The target was peptide methionine sulfoxide reductase MsrA from Methanococcus maripaludis.

Target sequence: MTNTETAVFGMGCFWSAEELFRKINGVISTEVGFMGGNIKNPTYGQVCRGRSGHIEVVNIIYNPKILKYDDLLELFWNNHDPTTPNRQGWDVGEQYSSHIFYFTEEQKLLAEKSFEKIQKNSELKIVTAIRKASDFFPAEEYHQKYFMKKNNCILNF

Starting nanobody, numbered sequentially along the chain: DVQLVESGGGLVHPGGSLRLSCAASGRTSDIKAMGWFRQAPGKDREFVAAISWSARITYYADSVQGRFTISRDNDKNSVYLQMNSLKPEDTAVYYCAAARSLNLLYIEEYARYWGRGTQVTVSS

Backbone model:
Amino acid sequence: MTNTETAVFGMGCFWSAEELFRKINGVISTEVGFMGGNIKNPTYGQVCRGRSGHIEVVNIIYNPKILKYDDLLELFWNNHDPTTPNRQGWDVGEQYSSHIFYFTEEQKLLAEKSFEKIQKNSELKIVTAIRKASDFFPAEEYHQKYFMKKNNCILNF
Amino acid sequence: DVQLVESGGGLVHPGGSLRLSCAASGRTSDIKAMGWFRQAPGKDREFVAAISWSARITYYADSVQGRFTISRDNDKNSVYLQMNSLKPEDTAVYYCAAARSLNLLYIEEYARYWGRGTQVTVSS
């Protein structure tokens, strides 16, 4: 059987995160969605309004013979600002906070080691949450999301 | 203080192949990524491919995925772009670039050093 592994990150807008990872050699597939909150099957609007506890995430299926989890962590750390609580750039809200969701104890260990390395080299506090993965809820239809997902969530509050 | 020199450009028929090389010299110790951009006449410069210094992470524009392969020689400060199944649309000046960050979302903004370019022409 072909061996695959899964990684899940929150690093701001999940469209940007998917664009990054889908182009990496060794990534088999990506899917955007939500994780970490209390609402089952959330809509984009429910998450965007806040208080759901859900984080925008990219779900990454990869080939461990080509990529290591440490390689994905390097991309994670270098492609967003992990020092801003409950935001990523102009995207303000809990759903945009920096997160690593781990599935295995090995992933947890590697994530924690990478956090320590990044913190040693940062003058600012790294605020990334390292949490055990929970249910992943795929995001719904893209055409409605274009209009609601851009900066309109922030402006409509 | 980092110099990048491209070579390997030329004229090729559609469906053909070319291999571009980029040699880096000077103070290269801070380089984290190298890659290729291209610019066709009258168009904006666009990203083609990038490789991390470790060579384990490679990243491609959709237009070249599956046809181009970026690689790096561990013993040399050189990056290569193997271009297969070339199309007239691939005609451009190809620029080598180097960055001090593995930021792939804003790769052009982080590209600190640039070569002078090498011409690739794919004619039917």
């Amino acid at each position: 059987m072909t061996n695959t592994e899964t990684a899940v990150f929150g690093m701001g807008c999940f469209w940007s995160a998917e664009e990054l990872f889908r182009k990496i050699n060794g990534v088999i597939s990506t899917e955007v969605g939500f994780m970490g909150g209390n609402i089952k099957n959330p809509t984009y609007g429910q998450v965007c309004r806040g208080r759901s506890g859900h984080i925008e995430v990219v779900n990454i299926i990869y080939n461990p013979k080509i990529l290591k989890y440490d390689d994905l962590l390097e991309l994670f750390w270098n492609n967003h600002d992990p020092t801003t609580p409950n935001r990523q750039g102009w995207d303000v809200g809990e759903q945009y906070s920096s997160h690593i969701f781990y599935f295995t104890e090995e992933q947890k260990l590697l994530a924690e080691k990478s956090f320590e390395k990044i913190q040693k080299n940062s003058e600012l506090k790294i605020v990334t949450a390292i949490r055990k993965a929970s249910d992943f809820f795929p995001a719904e239809e893209y055409h409605q999301k274009y209009f609601m997902k851009k900066n309109n969530c922030i402006l409509n509050f | 203080d980092v110099q990048l020199v491209e070579s390997g450009g030329g004229l090729v028929h559609p469906g053909g192949s070319l291999r571009l090389s980029c040699a880096a010299s000077g103070r290269t110790s801070d380089i984290k990524a190298m890659g290729w951009f291209r610019q066709a006449p009258g168009k904006d410069r666009e990203f083609v491919a990038a490789i991390s210094w470790s060579a384990r992470i490679t990243y491609y524009a959709d237009s070249v995925q599956g046809r181009f392969t970026i690689s790096r020689d561990n013993d040399k400060n050189s990056v290569y772009l193997q271009m297969n199944s070339l199309k007239p649309e691939d005609t451009a000046v190809y620029y080598c670039a180097a960055a001090r960050s593995l930021n792939l979302l804003y790769i052009e903004e982080y590209a600190r050093y640039w070569g002078r370019g090498t011409q690739v022409t794919v004619s039917s």

None of these binders was made or tested, so all structures and binding effects are computed predictions.

## Mutant 1: positions 102 and 104

Leu102Lys and Leu104Ile in the binder's CDR3 likely made it a much poorer binder than the starting design. Leu102 had packed against the target's Glu74, Leu75 and Asn78, and Leu104 against Leu20 and Leu75. The mutant had no reliable docked position, possibly because charged lysine suited this partly greasy patch poorly.

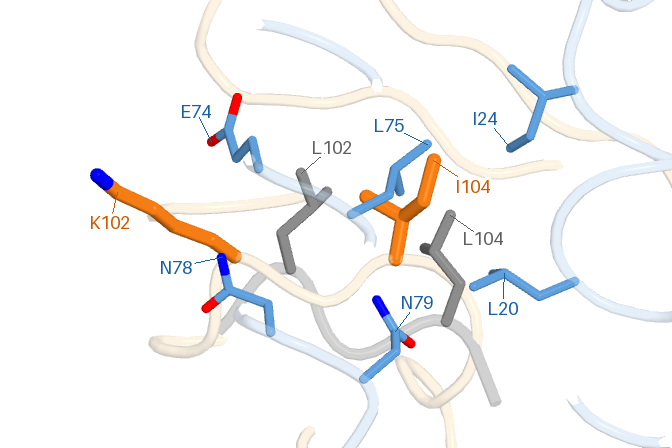
Leu102Lys and Leu104Ile overlaid on the earlier pose near Leu20, Leu75 and Asn78, with old side chains gray, new ones orange and target residues blue. The close-ups each come from a single predicted structure, whose polar contacts are dashed; the text follows the consensus of the predictions, so the two can differ.

## Mutant 2: positions 104 and 105

With Leu104Trp and Leu105Glu, the binder was predicted to hold the target far less avidly. Both leucines had rested on the target's Leu20 and hydrogen-bonded to Asn79 through their backbones. No convincing complex emerged, perhaps because of added bulk or a charge beside that hydrophobic residue.

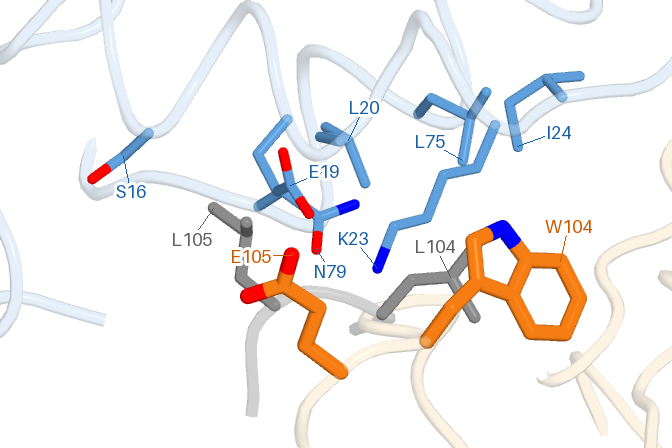
Leu104Trp and Leu105Glu near the target's Leu20, Leu75 and Asn79.

## Mutant 3: positions 32 and 105

The mutant carrying Lys32Arg and Leu105Tyr was computed to bind more strongly and became the working design. Tyr105 kept leucine's packing on the target's Leu20, added packing on Ser16 and Asn79, and used its hydroxyl to reach the Ser16 and Ala17 backbone. In CDR1, Arg32 grazed Glu74, where lysine had made no steady contact.

Elsewhere, the binder's Ser54, Asp62 and Ser101 gained contacts with Asp71, Lys23 and Asn78 respectively, while its Thr58 lost a backbone hydrogen bond to Asn25. Neither substitution could be credited alone.

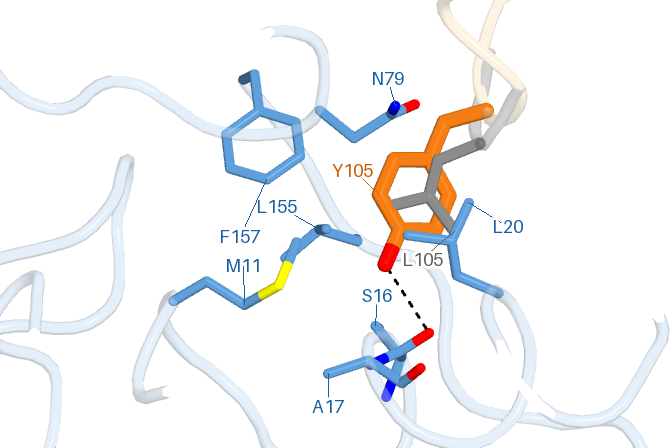
Leu105Tyr beside the target's Ser16, Ala17, Leu20 and Asn79.

## Mutant 4: positions 56, 101 and 105

Should Arg56Asp, Ser101His and Tyr105Gln be made, recognition was expected to deteriorate sharply. Arg56, in CDR2, had formed a salt bridge with the target's Asp71, so aspartate there plausibly turned attraction into repulsion. Ser101 and Tyr105 had packed on Asn78 and Leu20 respectively. The mutant's placement was too uncertain to show new contacts.

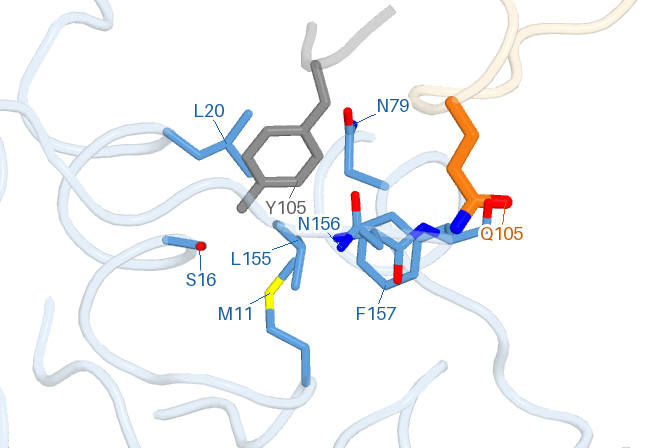
Tyr105Gln overlaid on the earlier pose near the target's Ser16, Leu20 and Asn79.

## Mutant 5: positions 56 and 102

Arg56Lys with Leu102Phe likely gave a much poorer binder than the working design, with no dependable pose. Lysine kept the charge facing the target's Asp71 but lacked arginine's broad hydrogen-bonding head. Phenylalanine put a rigid ring where leucine had met the target's Leu75. Either might have mattered.

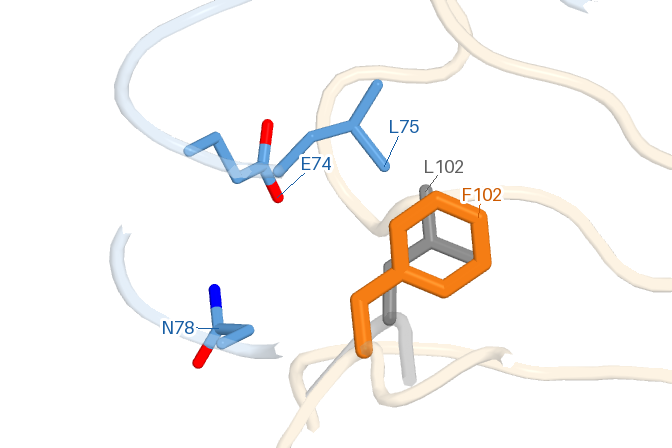
Leu102Phe beside the target's Glu74, Leu75 and Asn78.

## Mutant 6: positions 58 and 106

With Thr58Ser and Tyr106Trp, modelled binding was far less avid. Serine, like threonine, only brushed the target's Lys23, Ile24 and Asn25, and neither aromatic at 106 made steady contact. The binder's Ser101 lost Asn78, and Tyr105 lost its Ala17 bond and Asn79 packing. The substituted residues' own contacts did not explain the drop.

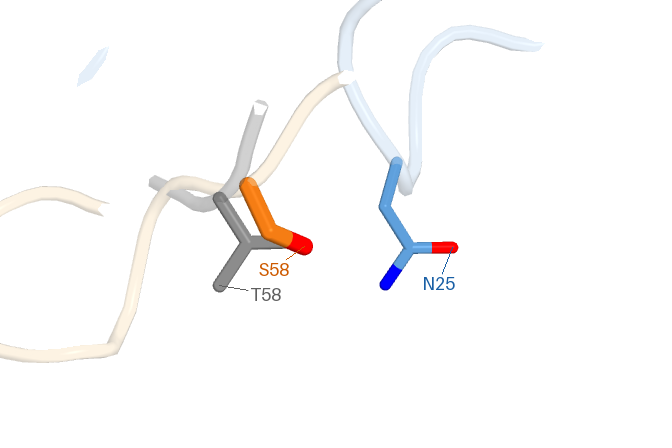
Thr58Ser beside the target's Asn25.

## Mutant 7: positions 58 and 105

The Thr58Val and Tyr105Leu mutant was predicted to bind more weakly than the working design. Valine packed on the target's Asn25, which threonine had only skimmed. Leu105 packed on and backbone-bonded to Asn79, but lacked tyrosine's contacts with Ser16, Ala17 and Leu20. The cost could not be assigned to either substitution.

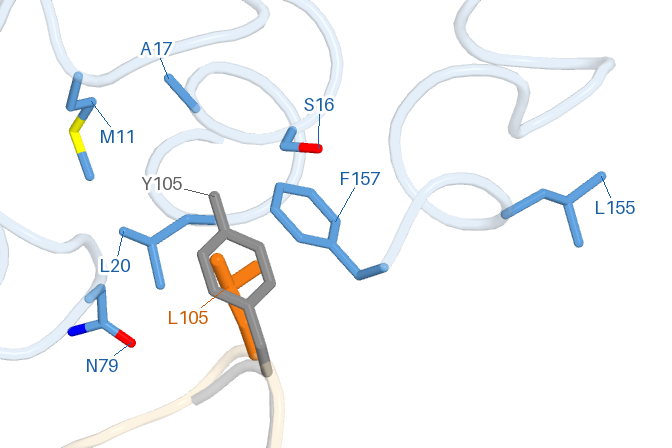
Tyr105Leu near the target's Ser16, Leu20 and Asn79.

## Mutant 8: positions 56 and 58

Making Arg56Ser and Thr58Gln was expected to impair recognition severely. Ser56 still hydrogen-bonded to the target's Asp71, but the salt bridge and the packing on Lys68 were gone, and Gln58 only grazed Asn25. The binder's Ser54 and Ser101 also lost their contacts. A neutral hydrogen bond may have been a poor replacement for the charge pair.

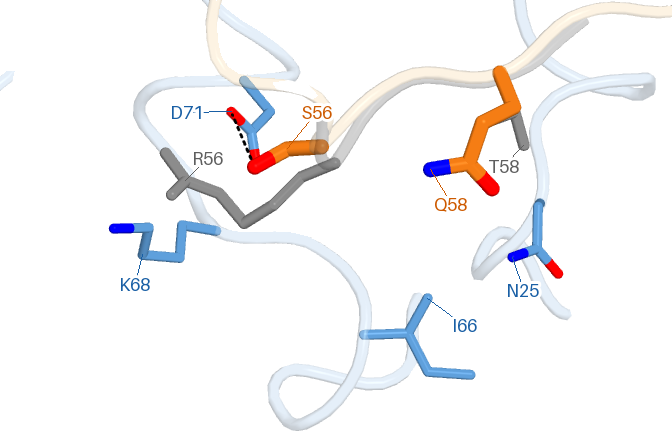
Arg56Ser and Thr58Gln near the target's Asn25, Lys68 and Asp71.

## Mutant 9: positions 54, 57 and 104

Ser54Arg, Ile57Leu and Leu104Phe likely produced a far poorer binder, which could not be placed with confidence. Ser54 had hydrogen-bonded to the target's Asp71, Ile57 had packed among Ile24, Asp71 and Leu75, and Leu104 had covered Leu20 and Leu75. Larger or differently branched side chains may have crowded this surface.

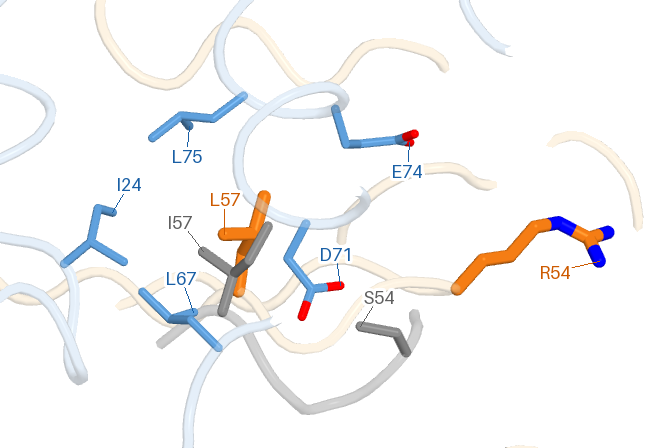
Ile57Leu and Ser54Arg near the target's Ile24, Asp71 and Leu75.

## Mutant 10: positions 103 to 105

With Asn103Gln, Leu104Ile and Tyr105Arg, the binder was modelled to bind less avidly. Gln103 preserved the hydrogen bond to the target's Asn78 backbone. Ile104 kept Leu20 but lost Leu75, while Arg105 reached Ser16 and the Asn79 backbone but left Leu20. The binder's Asp62 also lost its salt bridge with Lys23. Thinner hydrophobic packing was a plausible cause.

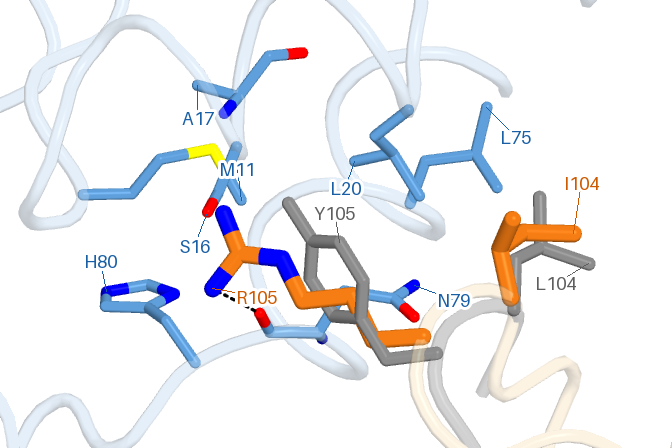
Tyr105Arg and Leu104Ile near the target's Ser16, Leu20, Leu75 and Asn79.

## Mutant 11: positions 101, 103 and 105

The Ser101Thr, Asn103Leu and Tyr105Ala mutant was computed to bind much more weakly, and its docking was unresolved. Ser101 and Asn103 had both engaged the target's Asn78. Leucine could not supply asparagine's side-chain hydrogen bond, and alanine was probably too short to cover the target's Leu20.

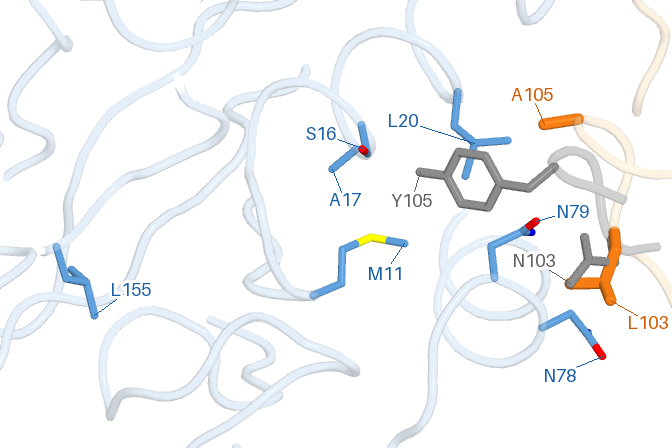
Tyr105Ala and Asn103Leu near the target's Leu20, Asn78 and Asn79.

## Mutant 12: positions 57, 101 and 104

Should Ile57Arg, Ser101Asn and Leu104Ser be introduced, recognition was predicted to fall steeply. No trustworthy pose was found. Ile57 and Leu104 had both packed on the target's Leu75, and replacing them with charged and polar residues likely stripped away its hydrophobic cover. The effect of Asn101, near the target's Asn78, was unclear.

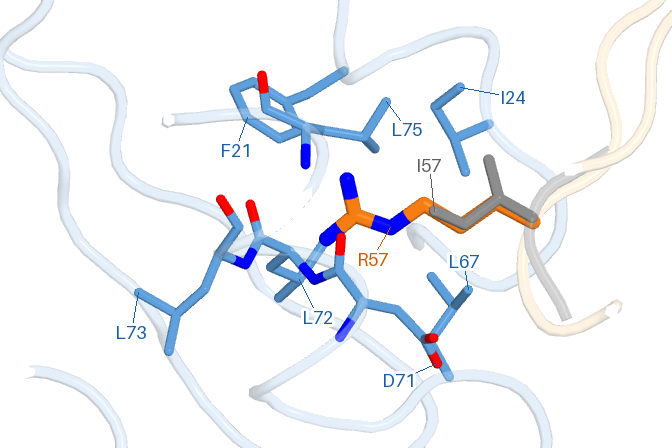
Ile57Arg overlaid on the earlier pose near the target's Ile24, Asp71 and Leu75.

## Mutant 13: positions 59 and 105

Tyr59Thr with Tyr105Leu likely made a better binder, and this became the working design. Tyr59 had packed on the target's Lys23 and Ile24, whereas the smaller threonine kept Ile24 and hydrogen-bonded to the Lys23 backbone. Leu105 gave up tyrosine's hydroxyl bonds but packed on Ser16 and Leu20 and backbone-bonded to Asn79.

The binder's Thr58 regained its bond to Asn25, Leu102 regained Glu74, and Asp62 paired with Arg22 rather than Lys23, while Ser54 and Ser101 lost contacts. Tyr105Leu had fared worse in mutant 7, so its partner substitution evidently mattered. Thr59 may have let CDR2 settle closer.

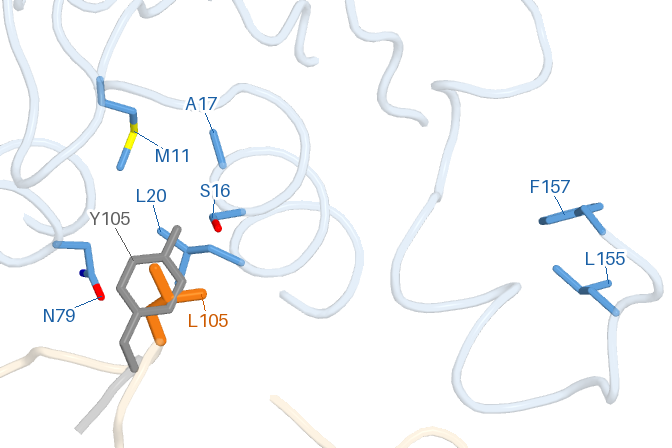
Tyr105Leu beside the target's Ser16, Leu20 and Asn79.

## Mutant 14: positions 102 and 103

With Leu102Glu and Asn103Pro, predicted binding was far less avid, and no credible arrangement remained. Glutamate would have brought a like charge toward the target's Glu74, where leucine had packed. Proline removed the side chain that bonded to the target's Asn78 and may have distorted the loop.

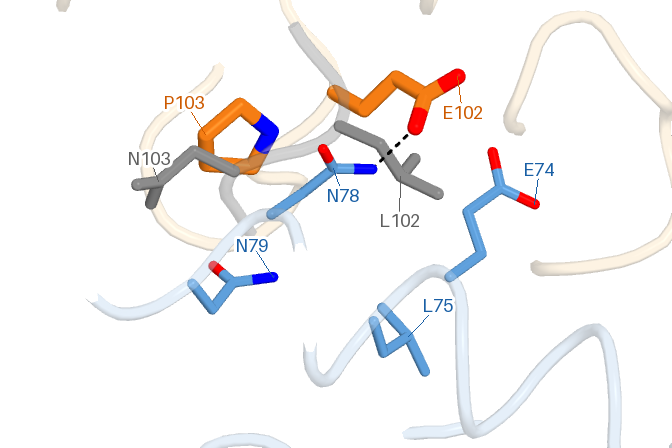
Leu102Glu and Asn103Pro near the target's Glu74, Asn78 and Asn79.

## Mutant 15: positions 56 and 104

The Arg56Glu and Leu104Ala mutant was expected to bind much more weakly and lacked a well-defined pose. Arg56 had sat near the target's like-charged Lys68, but any relief there was presumably outweighed by setting glutamate against Asp71, by losing Leu104's packing on Leu75, or both.

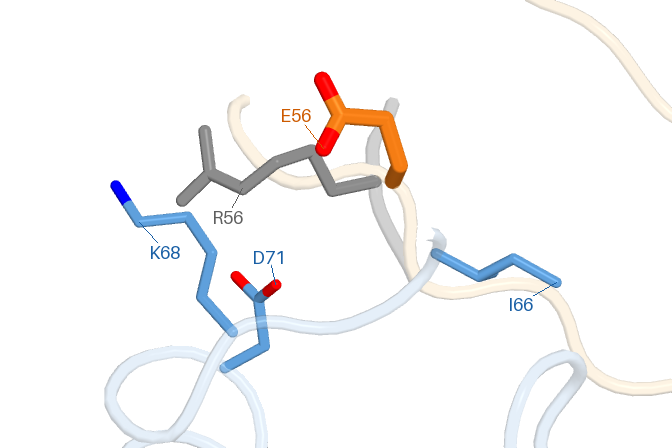
Arg56Glu overlaid on the earlier pose near the target's Lys68 and Asp71.

## Mutant 16: positions 32, 101 and 102

Making Arg32Lys, Ser101Leu and Leu102Phe was predicted to erode recognition badly. Neither residue at 32 made steady contact. Leu101 packed on the target's Asn78, which serine had only brushed, but Phe102 kept Leu75 and Asn79 while losing Glu74 and Asn78. The binder's Leu104 gained Leu20, whereas Asp62 lost Arg22 and Leu105 lost Ser16. The added bulk may have shifted the binder.

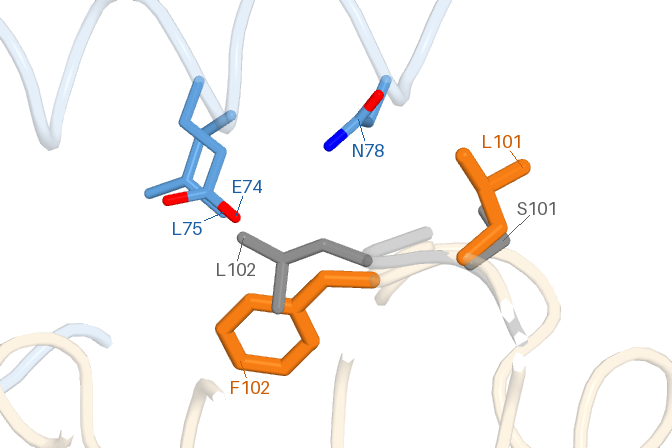
Leu102Phe and Ser101Leu near the target's Glu74, Leu75 and Asn78.

## Mutant 17: positions 100, 106 and 109

Arg100Asp, Tyr106Asn and Glu109Tyr likely gave a better binder, and all were kept. None of these CDR3 positions had touched the target steadily, and afterward only Asn106 grazed its Phe157. The binder's Asn103, however, gained packing on Asn78 and Asn79. An indirect effect on loop shape was plausible, though the contacts did not establish it.

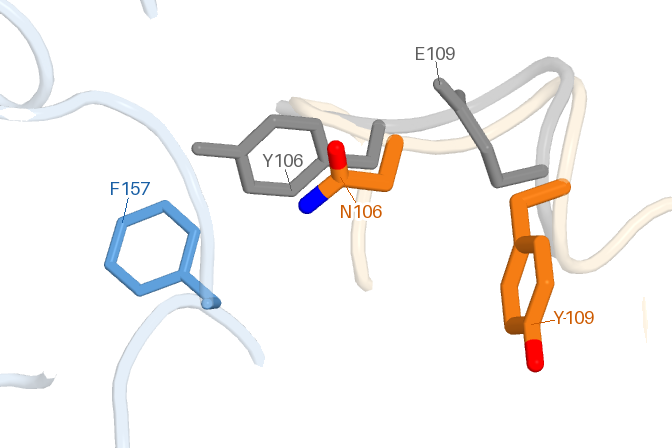
Tyr106Asn and Glu109Tyr with the target's Phe157.

## What the predictions favored

Mutant 17 was the best design overall, predicted to bind far better than the starting nanobody through a confidently modelled interface. It carried Lys32Arg, Tyr59Thr, Arg100Asp, Tyr106Asn and Glu109Tyr.

Final sequence: DVQLVESGGGLVHPGGSLRLSCAASGRTSDIRAMGWFRQAPGKDREFVAAISWSARITTYADSVQGRFTISRDNDKNSVYLQMNSLKPEDTAVYYCAAADSLNLLNIEYYARYWGRGTQVTVSS

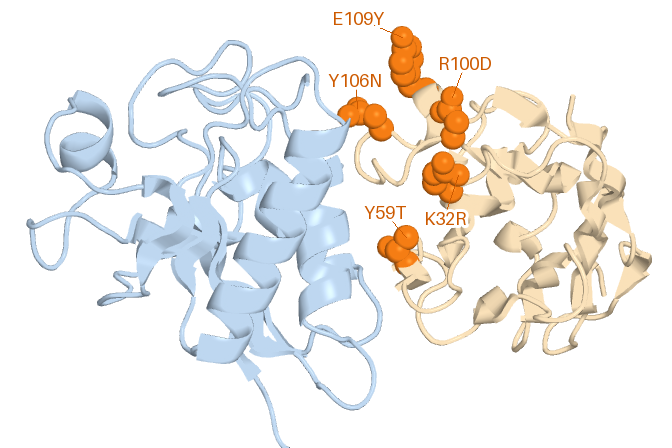
The final complex, with the target pale blue, the binder pale orange and side chains differing from the start as orange spheres.

The predictions favored medium-sized aliphatic side chains at binder positions 57, 102, 104 and 105, covering the target's surface around Leu20, Ile24, Glu74 and Leu75. Isoleucine suited 57 and leucine the others, with tyrosine also workable at 105. The CDR3 leucines bonded to the target's Asn79 through their backbones, while an amide at 103 bonded to the Asn78 backbone.

Around that core, the models favored binder Arg56 against the target's Asp71, Asp62 against Arg22, and threonines at 58 and 59 bonding to the backbone at Asn25 and Lys23. Although substitutions always came in groups, the predictions argued against replacing Arg56, putting charges or very small residues in the hydrophobic core, and adding aromatic bulk at 102 or 104.